The target is an EthD domain-containing protein from Branchiibius.

Target sequence: MHRITVVYEQPTSVDEFEEHYANTHVDLVKSLPGLRRFTTSHPRGLGGEKTPYFVAELWFDDEAALNAALTSPQMAAAGKDAATLPADMTMYLAEVVEQ

Starting nanobody, numbered sequentially along the chain: QVQLQESGGGLVQAGGSLRLSCTTSGLRTRNFIISWFRQAPGEEREFVGAIILRDGSTDYADSVKGRFTISRDNAKNTFYLQMNSLKTEDTAVYYCAAQLEFFALLRRGFYYWGQGTQVTVSS

The two are predicted to dock like this:
């Protein structure tokens, strides 16, 4: 499986972030072609100094499915919408290996 | 909405200096790259330089490196292009543009463009 991880830093407005993400962004992400799983979390730190505010994880079957999603018009819409969220974000792509 | 507007263009003699401004709104995060492009008549739009908002790093086209400098005013949502040692070849309409880092890394366009400002360098 291949995964996109989106890590959001503390929003400048938590209420605006949560409302927009839940009411608009989730549906845009759900429209991505080949999306198998989509989860979100509010992590808590275990002694770390920097804890992300919010983490989104998106799973795809393989690299080809991931690349098809990345180049899709649905990803363009989701990315443009993410730019309206009041939080800095960092994105990671990874192959997920079962241990 | 992300919006950009250029100002500060005009007529200047070769060897002179000019500072362009790009006033922005709707940049809610540091996930943007602010770029300057230029277009001379009958030519394609050419990259001039960029500033990455995440870390403030800058990059420039070889043709302007050492002569042009991009900066920002943190108290205002304004970006500057300082143009020194101007040449007649620098005559063009100058555009500022914003792009999400995500789309830049994927080599997808999706720029937010300003309307452009004319710079004319006379000999």
């Amino acid at each position: 499986m291949h995964r996109i991880t989106v890590v959001y830093e503390q929003p400048t407005s938590v209420d605006e972030f949560e409302e927009h993400y839940a009411n608009t962004h989730v549906d845009l992400v759900k429209s991505l072609p080949g999306l198998r799983r989509f989860t979100t979390s509010h992590p808590r730190g275990l002694g770390g100094e920097k804890t992300p505010y919010f983490v989104a994880e998106l799973w795809f079957d393989d690299e080809a499915a991931l690349n098809a999603a990345l180049t899709s018009p649905q990803m363009a819409a989701a990315g443009k919408d993410a730019a309206t969220l009041p939080a800095d974000m960092t994105m990671y792509l990874a192959e997920v290996v079962e241990q | 909405q992300v919006q950009l507007q250029e100002s500060g263009g005009g007529l200047v003699q070769a060897g002179g200096s000019l500072r362009l401004s790009c006033t922005t709104s709707g940049l809610r995060t540091r996930n943007f790259i602010i770029s300057w492009f230029r277009q001379a008549p009958g030519e394609e739009r050419e990259f001039v330089g960029a500033i990455i908002l995440r870390d403030g790093s800058t990059d420039y086209a070889d043709s302007v490196k050492g002569r042009f400098t991009i900066s920002r005013d943190n108290a205002k949502n304004t970006f500057y292009l300082q143009m020194n040692s101007l040449k007649t070849e620098d005559t063009a309409v100058y555009y500022c543009a914003a792009q999400l880092e995500f789309f830049a890394l994927l080599r997808r366009g999706f720029y937010y463009w300003g309307q452009g400002t004319q710079v004319t360098v006379s000999s």

All structures and outcomes here are a model's predictions, plausible but not verified by experiment.

The first round makes T29N+F110S, and predicted recognition of the target about equals that of the reference, the best design so far. In CDR1, the binder's T29 rests against target A87 and D88, whereas N29 keeps D88 and hydrogen-bonds to the L85 backbone. In CDR3, serine gives up the phenylalanine's contacts with target A76 and K80. Gains and losses may cancel, and the starting design remains the reference.

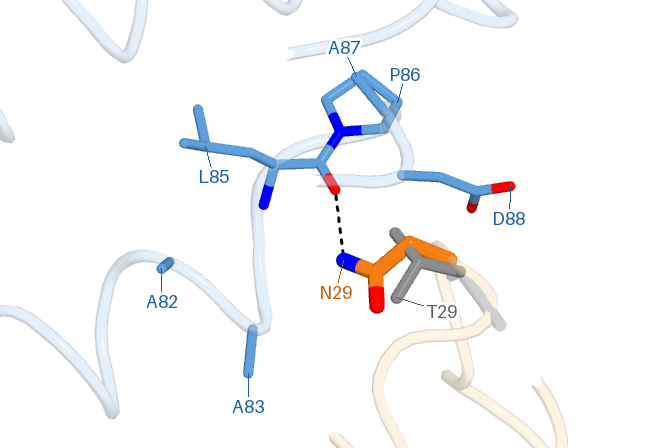
T29N beside target L85, A87 and D88, with the old side chain gray, the new one orange and target residues blue. Here and below, any dashes link polar atoms that lie close in one sampled model; some don't hold up in repeat predictions, and the text doesn't count them.

For R30K+L106D, predicted affinity is far lower, and the model cannot place the binder reliably. The binder's R30 had held target D88 through a salt bridge and a backbone hydrogen bond, while its L106 lay against target L70. Lysine keeps the charge but lacks arginine's broad hydrogen-bonding group, and aspartate is a poor partner for leucine. Either edit could be responsible.

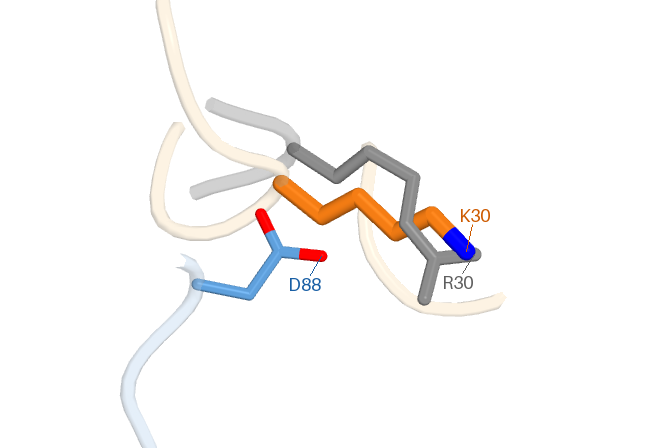
R30K with target D88.

N31S+F110S registers as a predicted regression from the reference. In CDR1, S31 preserves the hydrogen bond to the target's M89 backbone but loses the asparagine's close fit against that residue. S110 only grazes target A76 and K80. Shrinking both side chains probably leaves too little surface in contact, and the pair is dropped.

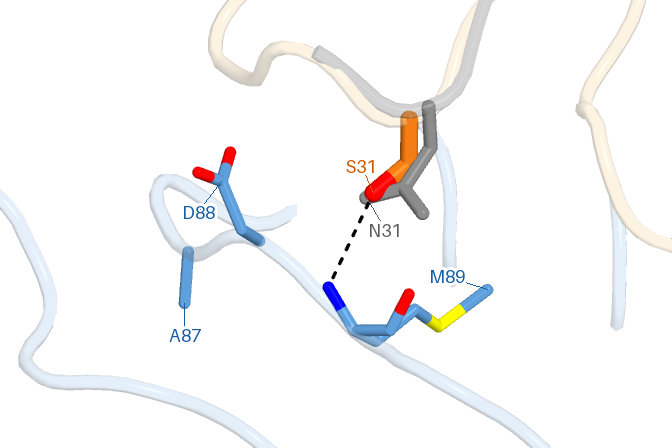
N31S with target A87, D88 and M89.

With A104P, modelled engagement of the target wanes. Neither residue at this CDR3 position makes a lasting contact, but the neighboring F102 and F103 lose their hold on target M75 and A76, respectively. New contacts form with target K80 and A82, evidently without compensating. Proline restricts the backbone and may bend the loop unfavorably, so alanine stays.

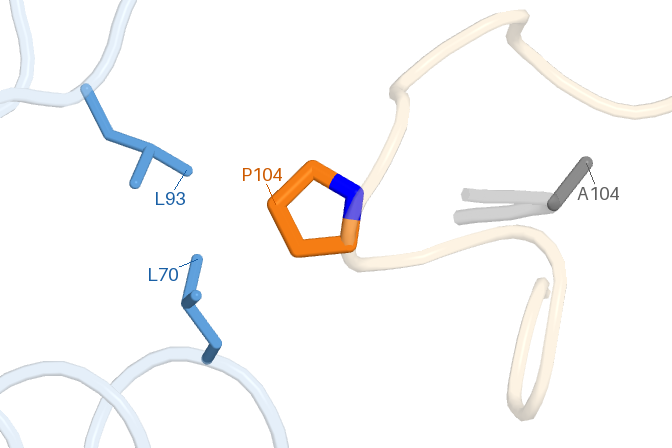
A104P with target L70 and L93, the old binder overlaid on the new pose.

The F32V+R54K change seems to help predicted binding. In CDR1, valine only brushes target A83, which phenylalanine had leaned on. In CDR2, lysine trades arginine's hydrogen bonds to target M89 and T90 for a salt bridge with E9. The binder also shifts: its R28 forms a backbone-to-backbone hydrogen bond with target A83, and its T29 settles against A83 and bonds to the A87 backbone. This reseating may explain the gain, though neither edit can be credited alone. The variant becomes the reference.

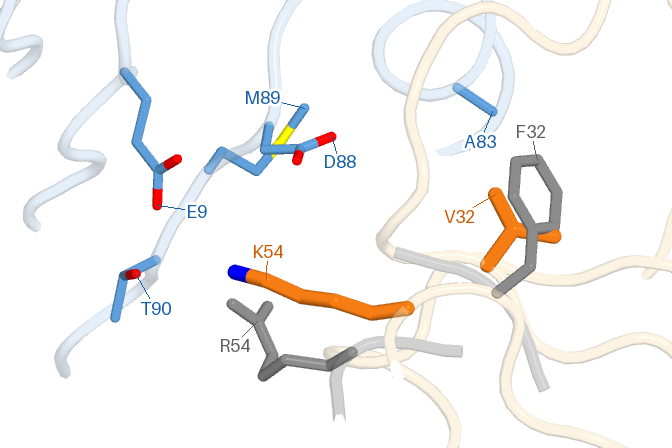
F32V+R54K with target E9, A83, D88, M89 and T90.

Per the model, R108E+G109E probably enhances recognition of the target. Glutamate at CDR3 position 108 touches target T71 as arginine did, and position 109 has no persistent contact before or after. The contacts do not explain the improvement, although the altered charge or loop flexibility could contribute. Both edits are carried forward.

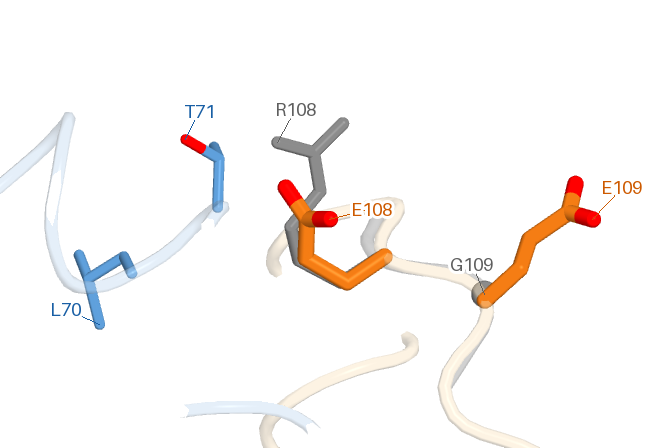
R108E+G109E near target L70 and T71.

In the R28T+T29N variant, predicted recognition is far poorer, with no dependable binding arrangement. The reference's R28 forms a salt bridge with target E16 and lies along T84, L85 and P86, while its T29 hydrogen-bonds to A87 and D88. A short, neutral threonine cannot reproduce the arginine's reach or charge, and asparagine may disturb the fit next door. Both edits are discarded.

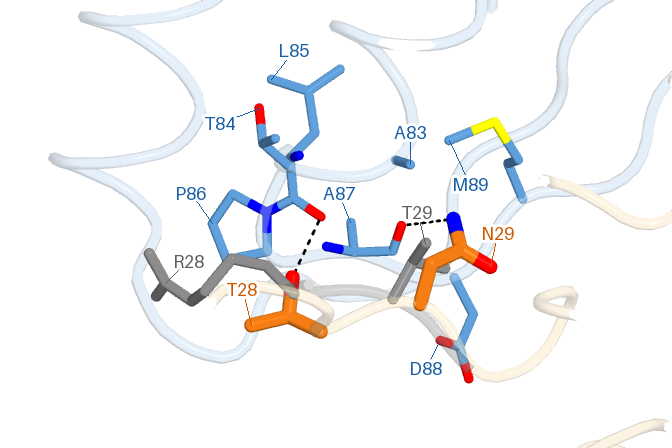
R28T+T29N beside the target stretch from A83 to M89.

F103Y gives a far lower predicted affinity than the reference. Either ring in CDR3 sits against target M75 and G79, but with tyrosine the binder's F110 loses target T71 and its Y111 loses a backbone hydrogen bond to K80. The added hydroxyl may be hard to accommodate on this largely nonpolar patch, displacing the rest of the loop. Phenylalanine is retained.

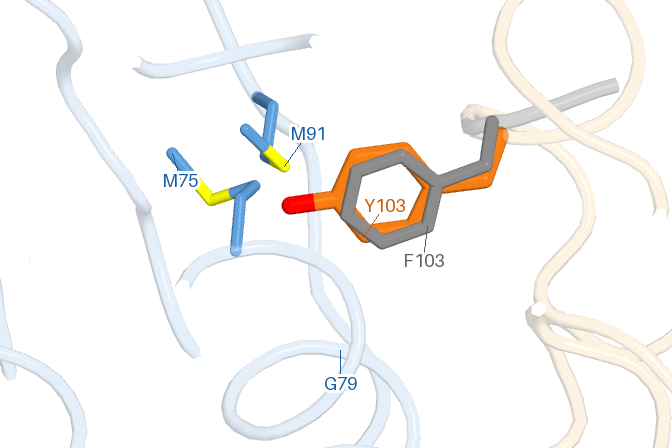
F103Y with target M75, G79 and M91.

F110S on its own amounts to no clear change in predicted binding. The phenylalanine spans target T71, M75 and A76, whereas serine reaches only A76, and the binder's L100 picks up target M89. The ring therefore appears dispensable here despite its contacts. With nothing gained, the reference stands.

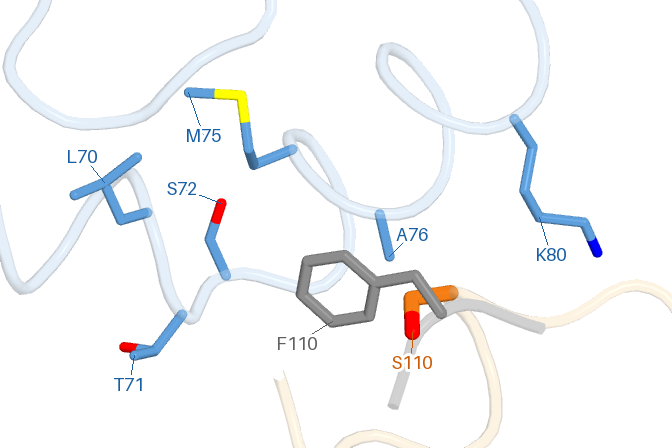
F110S with target T71, M75, A76 and K80.

With R28G+R30F, modelled engagement falls away sharply, and no trustworthy complex emerges. These edits remove the CDR1 arginines that pair with target E16 and D88. Glycine has no side chain to lay along T84 to P86, and phenylalanine cannot complement a carboxylate. Lost charge pairing is a likely cause, though the two contributions cannot be separated.

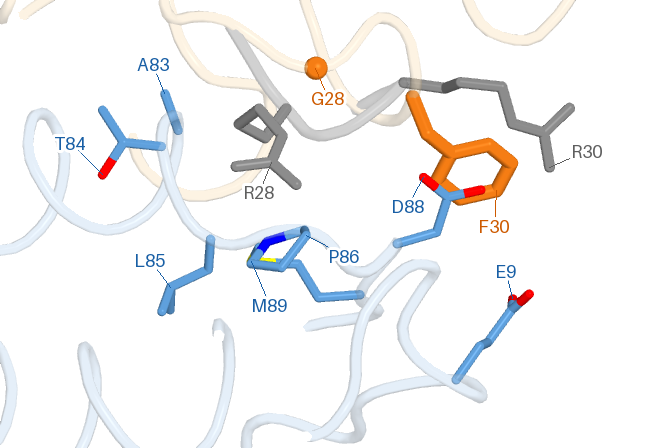
R28G+R30F with target T84, P86 and D88, the variant overlaid on the earlier design's pose.

The L100M+F110L change seems to do little to predicted binding. In CDR3, methionine keeps the leucine's contact with target A83 and exchanges G79 for A82 and M89. Leucine at 110 retains only target A76, as serine did. Both substitutes are hydrophobic and appear tolerated, but they are not adopted.

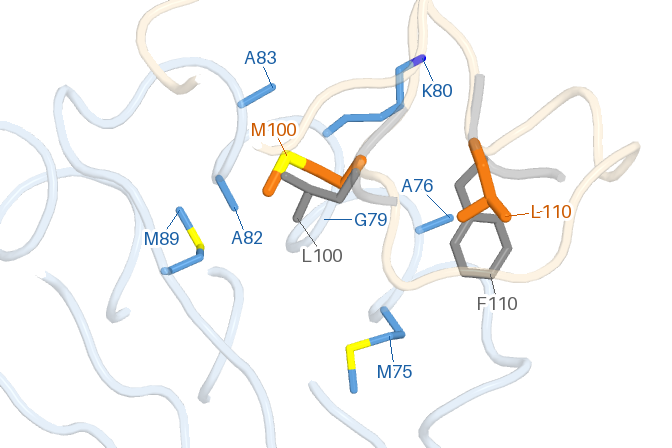
L100M+F110L with target A76, G79, A82, A83 and M89.

Per the model, R28I+F110V probably impairs recognition severely, leaving the binder's placement uncertain. Isoleucine cannot form the arginine's salt bridge to target E16, and valine offers less surface to T71, M75 and A76. Since position 110 has accepted both serine and leucine, R28I is the stronger suspect, although valine is untested alone.

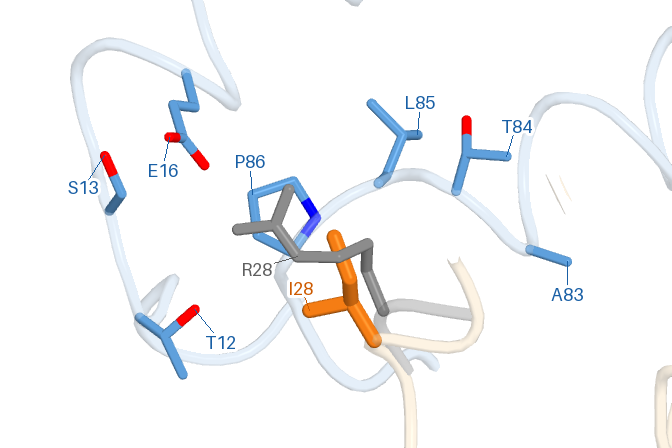
R28I with target E16, T84, L85 and P86.

In the K54D variant, predicted recognition is far poorer than in the reference. By now the CDR2 lysine makes only glancing contact with target D88, and aspartate makes no stable contact at all. Target E9 and D88 are both nearby and acidic, so reversing the charge plausibly turns attraction into repulsion. Lysine stays: even a residue with little direct contact can matter.

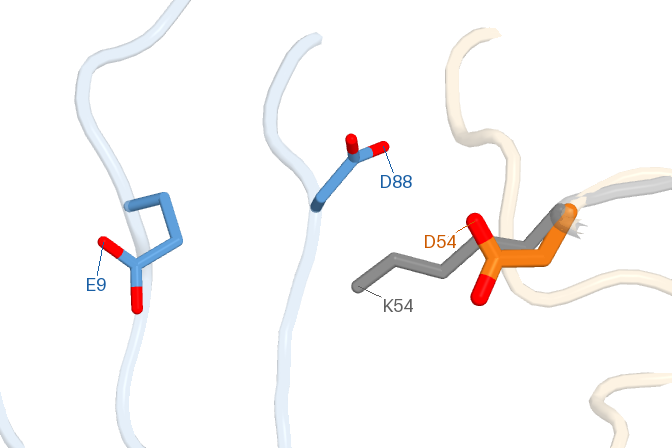
K54D near target E9 and D88.

For L105F, predicted affinity is higher. Neither leucine nor phenylalanine at this CDR3 position touches the target consistently, so the contacts offer no explanation. The larger ring might support the loop's shape, but that is conjecture. This variant becomes the reference.

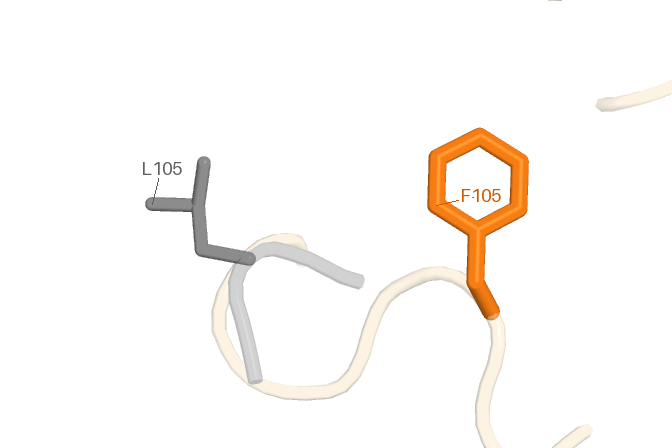
L105F, with the old binder overlaid on the new pose and no target residue near enough to draw.

L27D+R107Y registers as a large predicted regression, and the model finds no convincing way to dock it. In the reference, L27 of CDR1 just skims target A83, and R107 of CDR3 hydrogen-bonds to the T71 backbone. Tyrosine may be unable to reach that backbone in the same way, while aspartate puts a negative charge beside the binder's R28. The blame cannot be divided, and neither edit is kept.

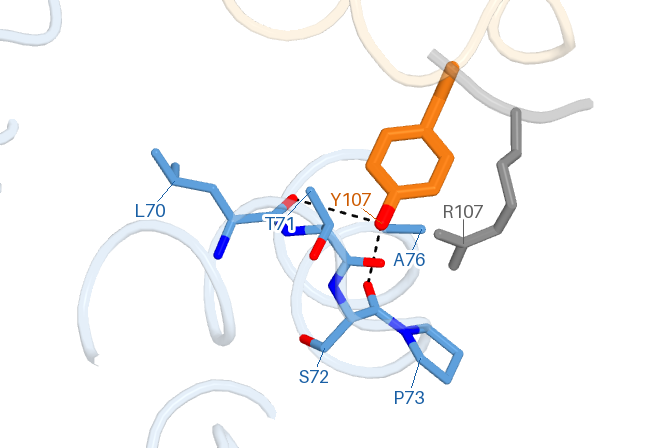
R107Y with target L70, T71, S72, P73 and A76.

When T29N+F110S is applied to the present reference, modelled engagement weakens. The binder's T29 lies against target A83 and M89 and hydrogen-bonds to A87 and D88, whereas N29 bonds instead to the backbones of A82, A83 and L85. S110 again keeps only A76, and the binder's E109 loses its contact with that residue. Because F110S alone was neutral on an earlier reference, the loss of threonine's fit is the likelier cause. This pair was harmless in the starting design, so an edit's effect can depend on its surroundings. It is not carried forward.

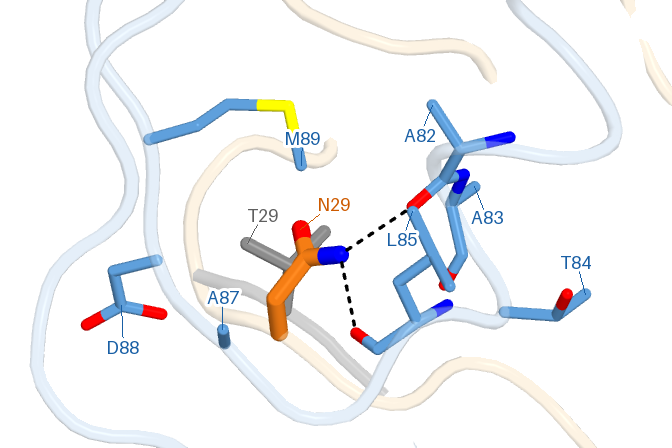
T29N with target A82, A83, L85, A87, D88 and M89.

The R28I+F102M change seems to hurt predicted binding badly. I28 keeps the backbone hydrogen bond to target A83 and still lies along T84 and P86, but the salt bridge to E16 is gone. In CDR3, M102 touches target M89 and M91 but loses the phenylalanine's contact with T90. The result fits a need for charge at position 28, though the missing ring may also contribute.

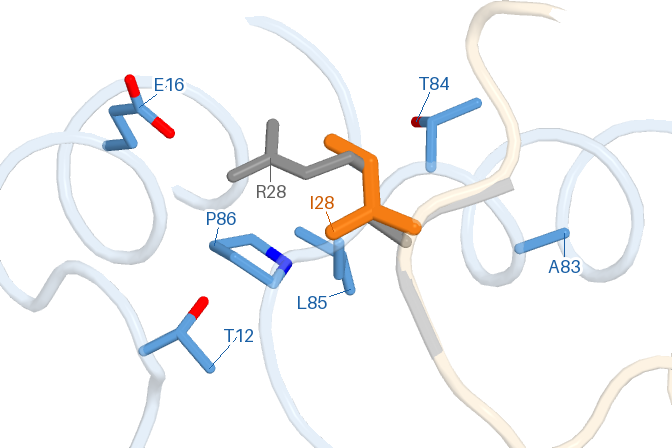
R28I with target E16, A83, T84, L85 and P86.

The best design overall carries F32V+R54K+L105F+R108E+G109E. It is predicted to bind far better than the starting nanobody, and its interface is modelled with confidence.

Final sequence: QVQLQESGGGLVQAGGSLRLSCTTSGLRTRNVIISWFRQAPGEEREFVGAIILKDGSTDYADSVKGRFTISRDNAKNTFYLQMNSLKTEDTAVYYCAAQLEFFAFLREEFYYWGQGTQVTVSS

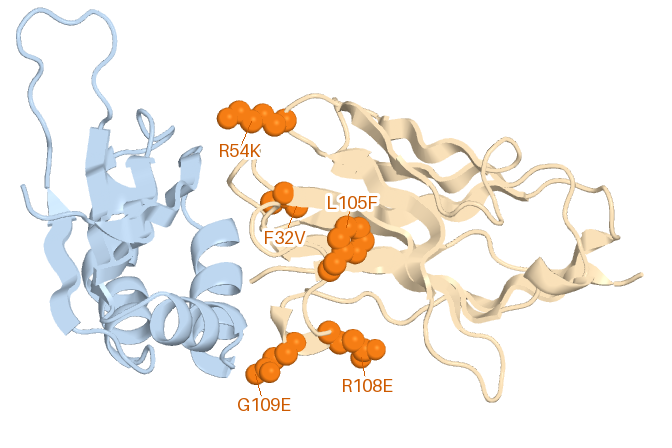
The whole final complex, with the target pale blue, the binder pale orange and side chains that differ from the start as orange spheres.

The predictions favor a binder that meets this target with a charged, hydrogen-bonding CDR1 and a partly hydrophobic CDR3. In CDR1, they favor arginines at 28 and 30 to pair with target E16 and D88. Every variant replacing either fared far worse, although each also carried another edit. T29 and N31 complete the grip along target A87 to M89, apparently by combining hydrogen bonds with a close fit. In CDR2, they favor a positive residue at 54, near target E9 and D88, with lysine accompanying the smaller V32 in CDR1.

In CDR3, the model favors nonpolar side chains on the target's helical surface and adjoining strand: L100 against G79 and A83, F102 against M89 to M91, and F103 against M75, G79 and M91. The binder's R107 bonds to the target's T71 backbone, and its Y111 and Y112 hold K80. Position 110 tolerates smaller residues, while F105 and the E108 and E109 pair are preferred for reasons the contacts leave unclear. The predictions argue against losing the CDR1 arginines, placing an acid at 54, adding a hydroxyl to the ring at 103 or putting proline at 104.